# Side-chain replacements in a nanobody against a DJ-1/PfpI domain protein

The target was a DJ-1/PfpI domain-containing protein from Mycoplasmatota.

Target sequence: MNLLVIIEDNFKDVELVTPLTIFQTSQKFNKIDFYNPTLKVAKGVNGLAKIENIHNEININDYDMVFIPGGPGSQDLRKNLKSINIINQLYEKMNKKLVAICDAPNVLSEHKIIQNEKFSSYPTDWSSEYRTSNWTTELISKSNNKLYTGNSPYSSAKLAFMVIIEVFGYDVALKTYQIFAGSPDAKEIVL

Starting nanobody, numbered sequentially along the chain: QVQLVESGGGVVQPGRSLRLSCAASGFTFSSSFMGWYRQAPGKQRELVASINADGDYINYADSVKGRFTISRDNSKNTMYLQMNSLKPEDTAVYYCAKYGLEGGRFLPYWGQGTQVTVSS

Computed backbone of the complex, before any changes:
């Protein structure tokens, strides 16, 4: 599976690093590329992560899944129509999988990429009008076999494991968990 | 409440075929990754085949690859296992399974199972 990460400066470090590490541990992702239309480098808001290999142009046909971390960078994403259009093309036009966390799902609701789908997000003040009847306080949510959302930095690992379970199956996710949690004899995933 | 009901098991001769069905209720079947597991006497339960919600990602155990075909009909909330060229080694109780998040844990839900016996 080929993953596209829509990245902004001031992304939430744990919301990027934790899911990507879990995805890599699963050995089911052949490619993980980062996109921003202008940035060459993106720095996490916590000063712990830095992304230097950012594509300013991509072929959307190369990707099966798009991932969007949250954090203060979501305010820039709200205004980034090139990135919004790529997300909409992959999710709505091409029926690809969409994973978003924290404030990022609120941006997707604002831009009507998420319309009637159940979603989880961080309850930021700015997003109250975009968190309507389909919004939930659940830590993680799935909808339409292609939308997977988490509400917070705390949901990062749980969201990633839900994606692996729903896309690749429980046995793949259990093997990933055994490695990631240092529990080689685990018979169930406990998060 | 999640309910999974397996059917289609029986006693057959080697080389014959069976088709198992799993009727699902109490959850959104069309959005769930589903699986068939089996357990032979004195052995651990093992994955036989699994299928994602859209039916476009499928896994098979090496021992059944090329002989068994998993499928689903989301309009009928039913999963199937077509078992061709059956061998005595396929003798087991076959279980339908779904995974869900419960109390912070990803737990499987199992049906009661259906017996498949392959003998001359």
């Amino acid at each position: 599976m080929n993953l596209l990460v829509i990245i902004e400066d001031n992304f939430k470090d744990v919301e990027l690093v934790t899911p990507l590490t879990i995805f890599q541990t699963s050995q089911k992702f052949n490619k993980i590329d980062f996109y921003n239309p202008t940035l060459k480098v993106a720095k996490g808001v916590n000063g712990l992560a830095k992304i230097e290999n950012i594509h300013n142009e991509i072929n959307i046909n190369d990707y099966d899944m798009v991932f969007i971390p949250g954090g203060p960078g979501s305010q820039d994403l709200r205004k980034n129509l090139k990135s919004i259009n790529i997300i909409n093309q992959l999710y709505e036009k091409m029926n690809k999988k969409l994973v978003a966390i924290c404030d990022a799902p609120n941006v997707l609701s604002e831009h009507k990429i998420i319309q009637n789908e159940k979603f989880s997000s961080y309850p930021t003040d700015w997003s109250s009008e975009y968190r309507t009847s389909n919004w939930t306080t659940e830590l993680i949510s799935k909808s339409n076999n292609k939308l997977y959302t988490g509400n917070s930095p705390y949901s990062s690992a749980k969201l990633a494991f839900m994606v692996i379970i729903e896309v690749f199956g429980y046995d793949v996710a259990l093997k990933t968990y055994q490695i990631f949690a240092g529990s080689p004899d685990a018979k169930e995933i406990v998060l | 409440q999640v309910q999974l009901v397996e059917s289609g098991g029986g006693v057959v001769q080697p080389g014959r075929s069976l088709r198992l069905s799993c009727a699902a209720s109490g959850f959104t079947f069309s959005s769930s990754f589903m699986g068939w597991y089996r357990q032979a006497p004195g052995k651990q339960r093992e994955l036989v085949a699994s299928i994602n919600a859209d039916g476009d990602y499928i896994n098979y155990a090496d021992s059944v690859k090329g002989r068994f075909t998993i499928s689903r009909d989301n309009s009928k909330n039913t999963m199937y296992l077509q078992m061709n060229s059956l061998k005595p080694e396929d003798t087991a109780v076959y279980y339908c399974a779904k995974y869900g998040l419960e109390g912070g844990r990803f737990l499987p839900y199992w049906g009661q199972g259906t017996q498949v016996t392959v003998s001359s």

All structures, and the effect of every sequence change, were computational predictions rather than measurements.

## The CDR1 and CDR2 loops

The first candidate carried A53K in the binder's CDR2, where the alanine had rested against target N145. Predicted affinity fell, and the starting design was retained. The candidate could not be placed reliably on the target, so no contacts explained the loss. A long, charged lysine may have been hard to accommodate there, particularly with the positive target K97 nearby.

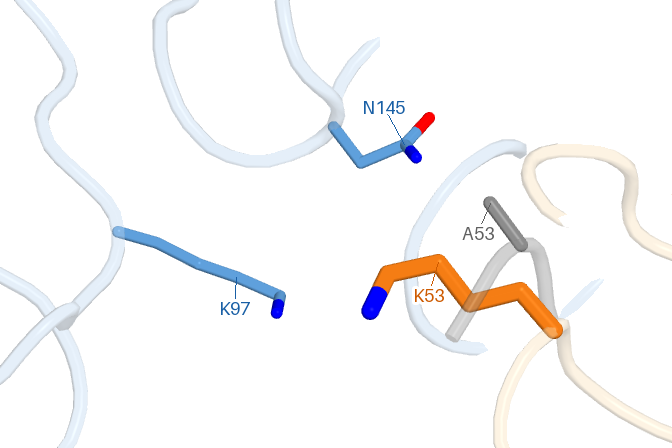
Binder replacement A53K near target K97 and N145, with the old side chain in gray, the new one in orange and target residues in blue. Throughout, dashed lines are the polar contacts of just the one model drawn; only those that persist from model to model count as bonds in the text.

The next candidate combined F33M + G104V. In CDR1, F33 had lain across target E166, V167, F168 and G169, while G104 in CDR3 had formed a backbone-to-backbone hydrogen bond with target L191. The result was a poorer predicted binder than the starting design, and neither replacement was kept. Its binding geometry was uncertain. Losing the flat ring or restricting the loop with a branched valine could each have contributed, but the effects could not be separated.

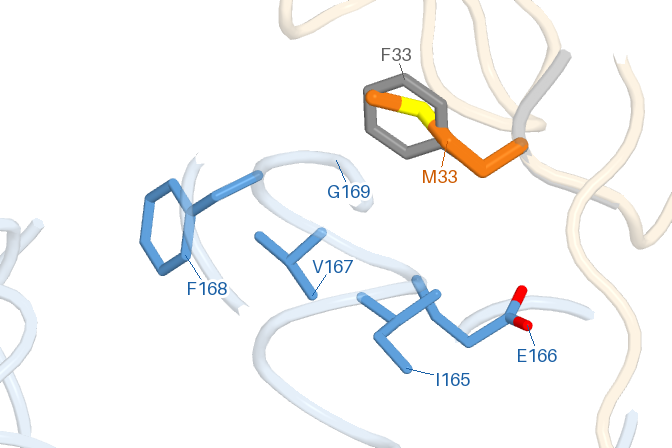
Binder replacement F33M beside target residues I165 to G169.

## CDR3 and the target's C-terminal region

P108L replaced a CDR3 proline that had made no consistent contact with the target. Predicted affinity rose, and this candidate became the best design so far. L108 lay against target Y170, while binder Y99 gave up that residue for contacts with target I165 and E166, including a hydrogen bond to E166. The longer, more flexible leucine probably fitted the tyrosine ring better, although release of the proline's backbone constraint may also have mattered.

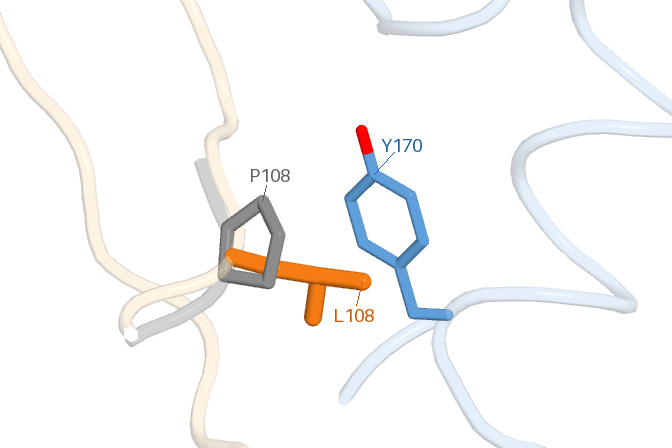
Binder replacement P108L beside target Y170.

D54S + Y99R altered CDR2 and CDR3 together. In the best design so far, D54 had only grazed target N145, whereas Y99 had leaned on target I165 and E166 and hydrogen-bonded to the latter. This candidate was expected to be a much weaker binder and was set aside. It had no dependable bound arrangement. Arginine could in principle have paired with E166, but it would have been a poor substitute for a ring against I165; a cost from D54S was also possible.

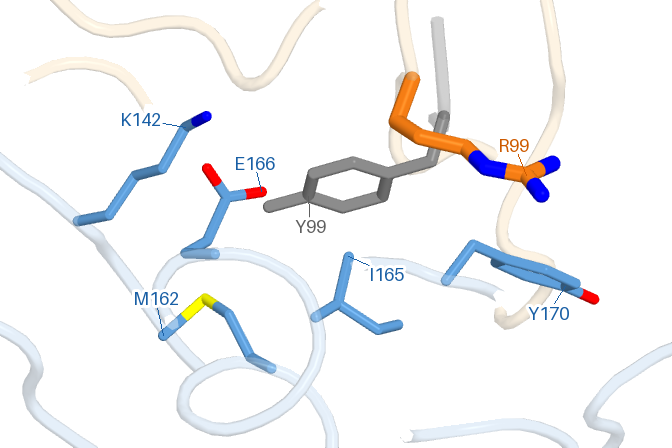
Binder replacement Y99R with target K142, M162, I165, E166 and Y170.

F106M changed a CDR3 residue whose ring had nestled among target K158, M162, I165, I189 and L191, and whose backbone had hydrogen-bonded to target Y170 and I189. Predicted affinity fell relative to the best design so far, so F106 stayed. Methionine preserved all of these contacts and also reached target F161, so the contacts alone did not explain the outcome. A rigid, flat ring may have filled this largely hydrophobic pocket more snugly than a flexible chain.

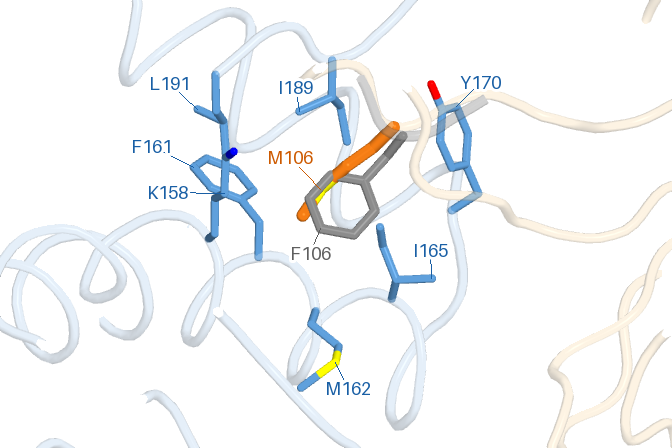
Binder replacement F106M among target K158, F161, M162, I165, Y170, I189 and L191.

At the neighboring position, R105I replaced an arginine that had formed a salt bridge with target E188 and lain along target V190. The candidate was a poorer predicted binder and was not carried forward. Isoleucine found no lasting partner on the target. Binder F106 gained contact with target F161, but binder Y57 and G104 lost their hydrogen bonds to target K28 and L191, and binder L107 lost contact with E188. The arginine's reach and charge probably helped hold the loop against the target's tail.

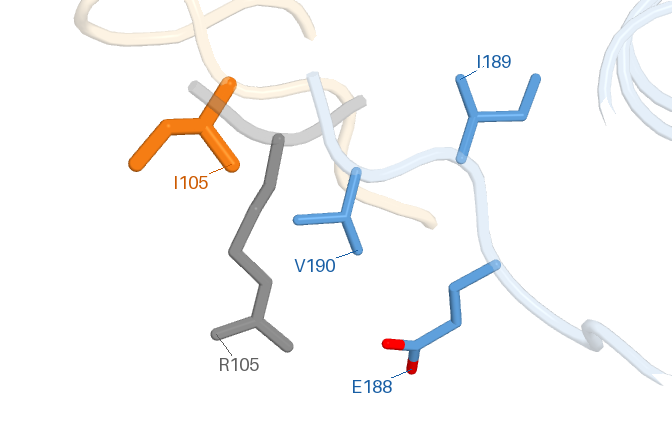
Binder replacement R105I beside target E188, I189 and V190.

L107R changed the CDR3 leucine that had rested against target E188. This candidate was expected to be a stronger binder, and L107R joined P108L in the best design so far. R107 stayed against E188, and binder Y99 regained contact with target Y170. A positive side chain plausibly suited the acidic neighbor better than a hydrophobic one, although this candidate's model showed no salt bridge between them.

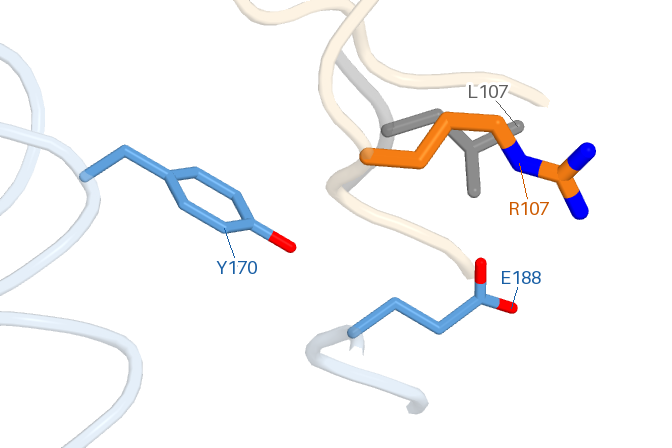
Binder replacement L107R with target Y170 and E188.

G104N placed a side chain on the CDR3 glycine whose backbone had hydrogen-bonded to that of target L191. Predicted affinity rose, and the replacement was kept. N104 made the same backbone bond and no new contacts appeared, which left the gain unexplained. Asparagine tolerates some backbone conformations otherwise typical of glycine, so it may have preserved the turn while reducing its flexibility. Valine, tried there earlier alongside F33M, is poorly suited to such conformations.

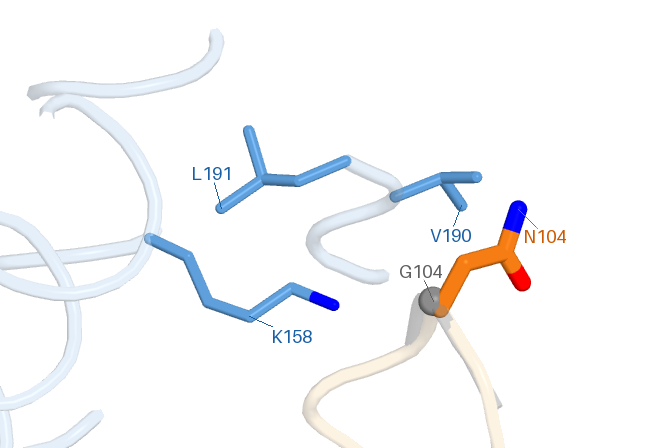
Binder replacement G104N near target K158, V190 and L191.

L108F put an aromatic ring in place of the leucine that had lain against target Y170. Predicted affinity fell sharply, and L108 was retained. The prediction did not settle on a credible complex, so the cause could only be inferred. Leucine had outperformed both proline and phenylalanine, which suggested that the space beside Y170 suited a medium-sized aliphatic group but was too tight for a bulky ring.

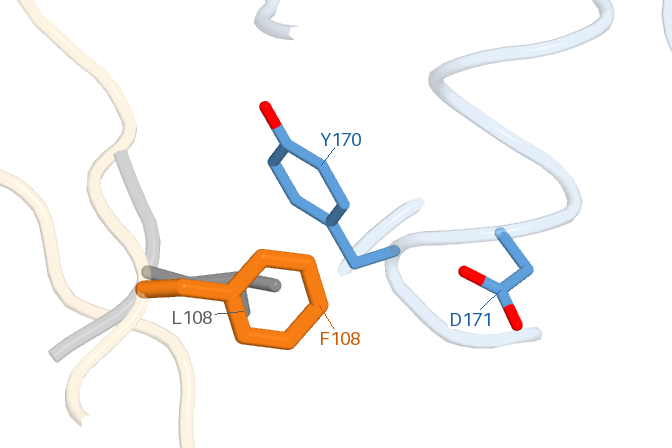
Binder replacement L108F beside target Y170 and D171.

F106I returned to the pocket, where the phenylalanine at this stage touched target I140, K158, M162, I165, I189 and L191. The candidate was expected to be a weaker binder than the best design so far and was dropped. I106 kept the backbone hydrogen bonds, but its packing was confined to target I165, Y170 and I189, and binder L101 lost contact with target I140. The shorter, branched side chain probably left part of the pocket empty. As with methionine, hydrophobic character alone seemed insufficient.

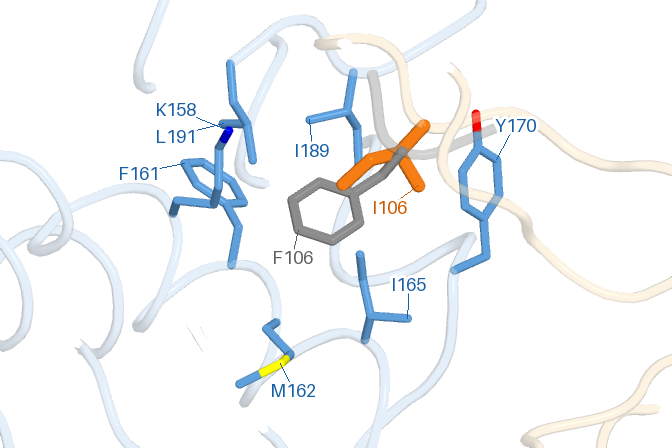
Binder replacement F106I among target K158, F161, M162, I165, Y170, I189 and L191.

## The surface around target E166 to G169

In F33Y + D54M, the CDR1 phenylalanine had covered target E166 to G169, and the CDR2 aspartate had made only marginal contact with target K97 and N145. The pair gave a far poorer predicted binder, and neither replacement was adopted. Y33 shifted to target G169 and Y170, hydrogen-bonding to the Y170 backbone, while M54 rested on N145. The added hydroxyl may have drawn the ring off its former surface, and methionine removed a negative charge near K97. Either change could have been responsible.

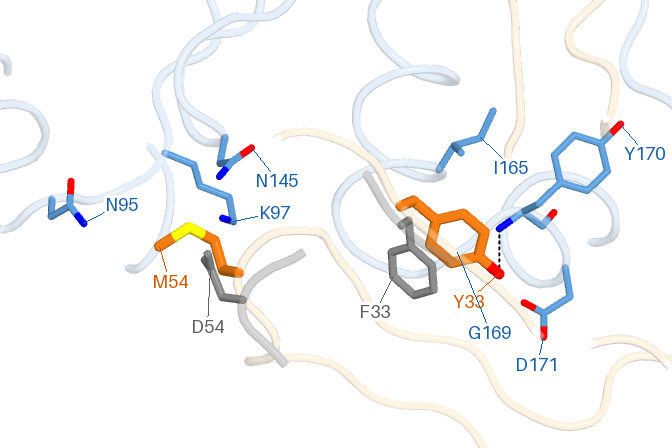
Binder replacements F33Y + D54M with target K97, N145, G169, Y170 and nearby residues.

N59L replaced a CDR2 asparagine that had hydrogen-bonded to the backbone of target F168. Predicted affinity fell, leaving the best design so far unchanged. Leucine only brushed target V172, and binder F33 lost contact with target V167. A leucine side chain cannot form hydrogen bonds, and its slight hydrophobic contact apparently did not repay the loss of the polar one.

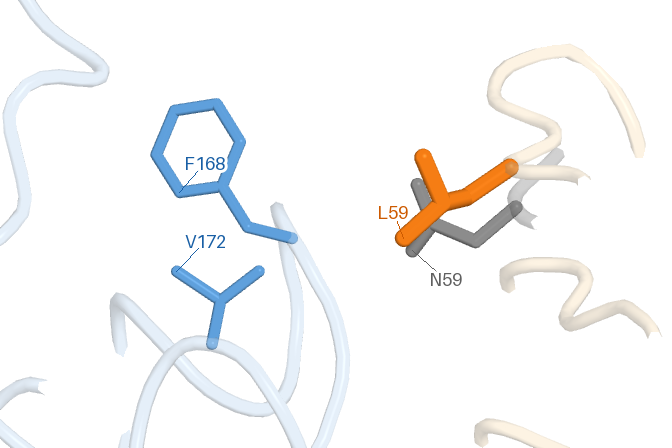
Binder replacement N59L near target F168 and V172.

F33V + L101R changed both the CDR1 ring spanning target E166 to G169 and a CDR3 leucine that had touched target I140. This candidate was a better predicted binder, and both replacements were carried forward. R101 kept the I140 contact and added a salt bridge to target E138, while V33 touched only E166. Binder N52 gained a hydrogen bond to the backbone of target V167, and binder F106 reached target F161. Binder Y99 lost its hydrogen bond to E166, and binder R107 lost a salt bridge to target E188 seen in the preceding best design.

Arginine probably suited position 101 because its aliphatic stem could cover I140 while its charged tip reached E138. The smaller valine may have let CDR2 approach the target backbone. Neither replacement was tested alone, so neither could be given the credit.

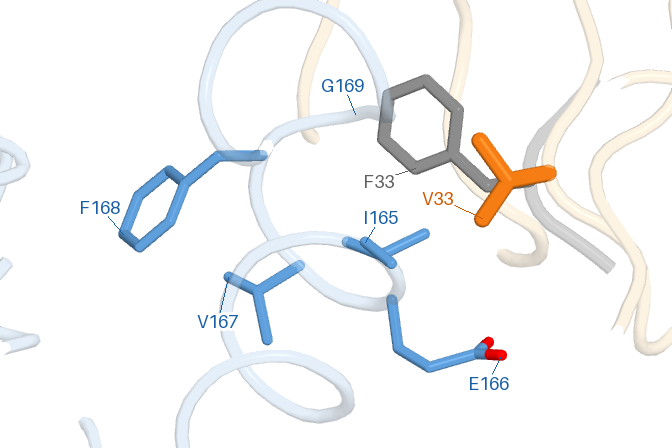
Binder replacement F33V beside target residues I165 to G169.

V33F + L108P restored two starting residues, at positions where valine had touched target E166 and leucine had touched target Y170. Predicted affinity fell steeply, and V33 and L108 were retained. F33 again covered E166 to G169, and P108 did contact Y170, but binder N52 lost its bond to target V167 and binder D54 lost a salt bridge to target K97. The ring may have displaced CDR2 despite its own broader contact. However, proline had already compared unfavorably with leucine, so the loss could not be assigned to position 33 alone.

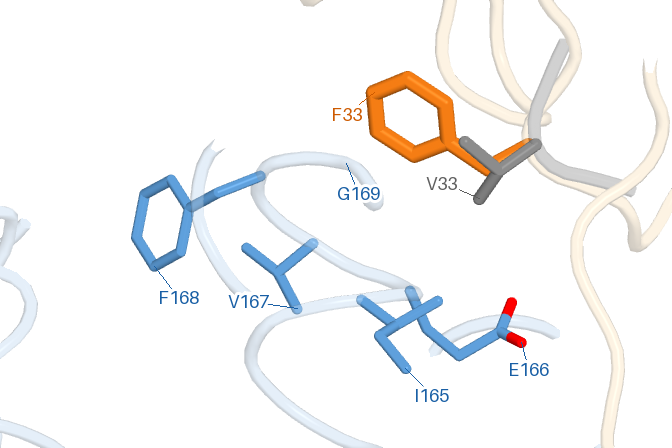
Binder replacement V33F beside target residues I165 to G169.

Y57E replaced a CDR2 tyrosine that had hydrogen-bonded to target K28 and lain against target F168. The candidate was expected to be a much weaker binder and was not kept. E57 touched target V167 and F168 but made neither a hydrogen bond nor a salt bridge with K28. Glutamate was probably too short to reach the lysine, leaving an unpaired charge against a hydrophobic surface.

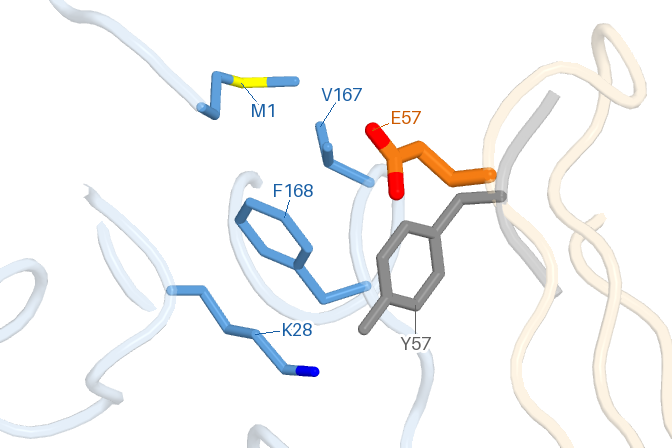
Binder replacement Y57E with target M1, K28, V167 and F168.

## The whole interface

The best design overall carried F33V + L101R + G104N + L107R + P108L. It was a far better predicted binder than the starting nanobody, and its interface was modelled with confidence.

Final sequence: QVQLVESGGGVVQPGRSLRLSCAASGFTFSSSVMGWYRQAPGKQRELVASINADGDYINYADSVKGRFTISRDNSKNTMYLQMNSLKPEDTAVYYCAKYGREGNRFRLYWGQGTQVTVSS

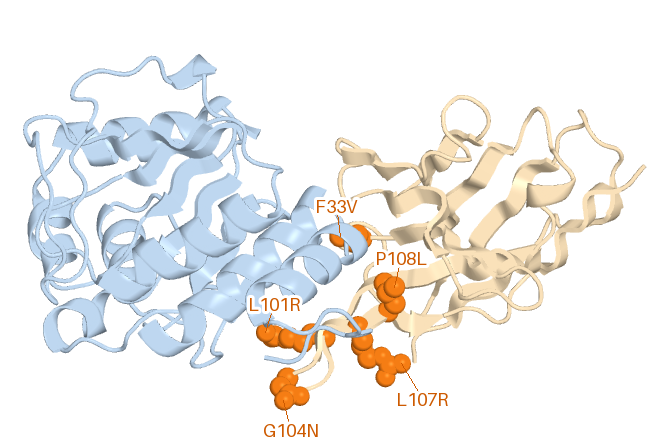
The final complex, with the target in pale blue, the binder in pale orange and the side chains that differ from the start as orange spheres.

The predictions favored an interface centered on CDR3. Binder F106 occupied the pocket formed by target I140, K158, F161, M162, I165, I189 and L191, with binder Y99 against target I165, E166 and Y170, and a medium-sized aliphatic residue, L108, also against Y170. Around this core, arginines were favored at binder position 101, facing target E138, and at 105 and 107, near target E188. Asparagine was preferred to glycine at 104, where the backbone bonded to target L191.

In CDR2, the predictions favored tyrosine at 57, spanning target K28 and F168, a hydrogen-bonding asparagine at 59, and alanine over lysine at 53. Support for a small residue at binder position 33 and for keeping D54 and Y99 came only from paired replacements. The framework contacts, from binder Y37 and L47 to target D171 and from binder Q44 to target K187, went untested.

The predictions disfavored non-aromatic substitutes for binder F106, phenylalanine or proline at 108, hydrophobic replacements for R105 or N59, and glutamate at 57. An opposite charge nearby did not by itself justify a charged replacement: the favored designs placed long, positive side chains beside the target's acidic residues while leaving the aromatic contacts of binder Y57, Y99 and F106 intact.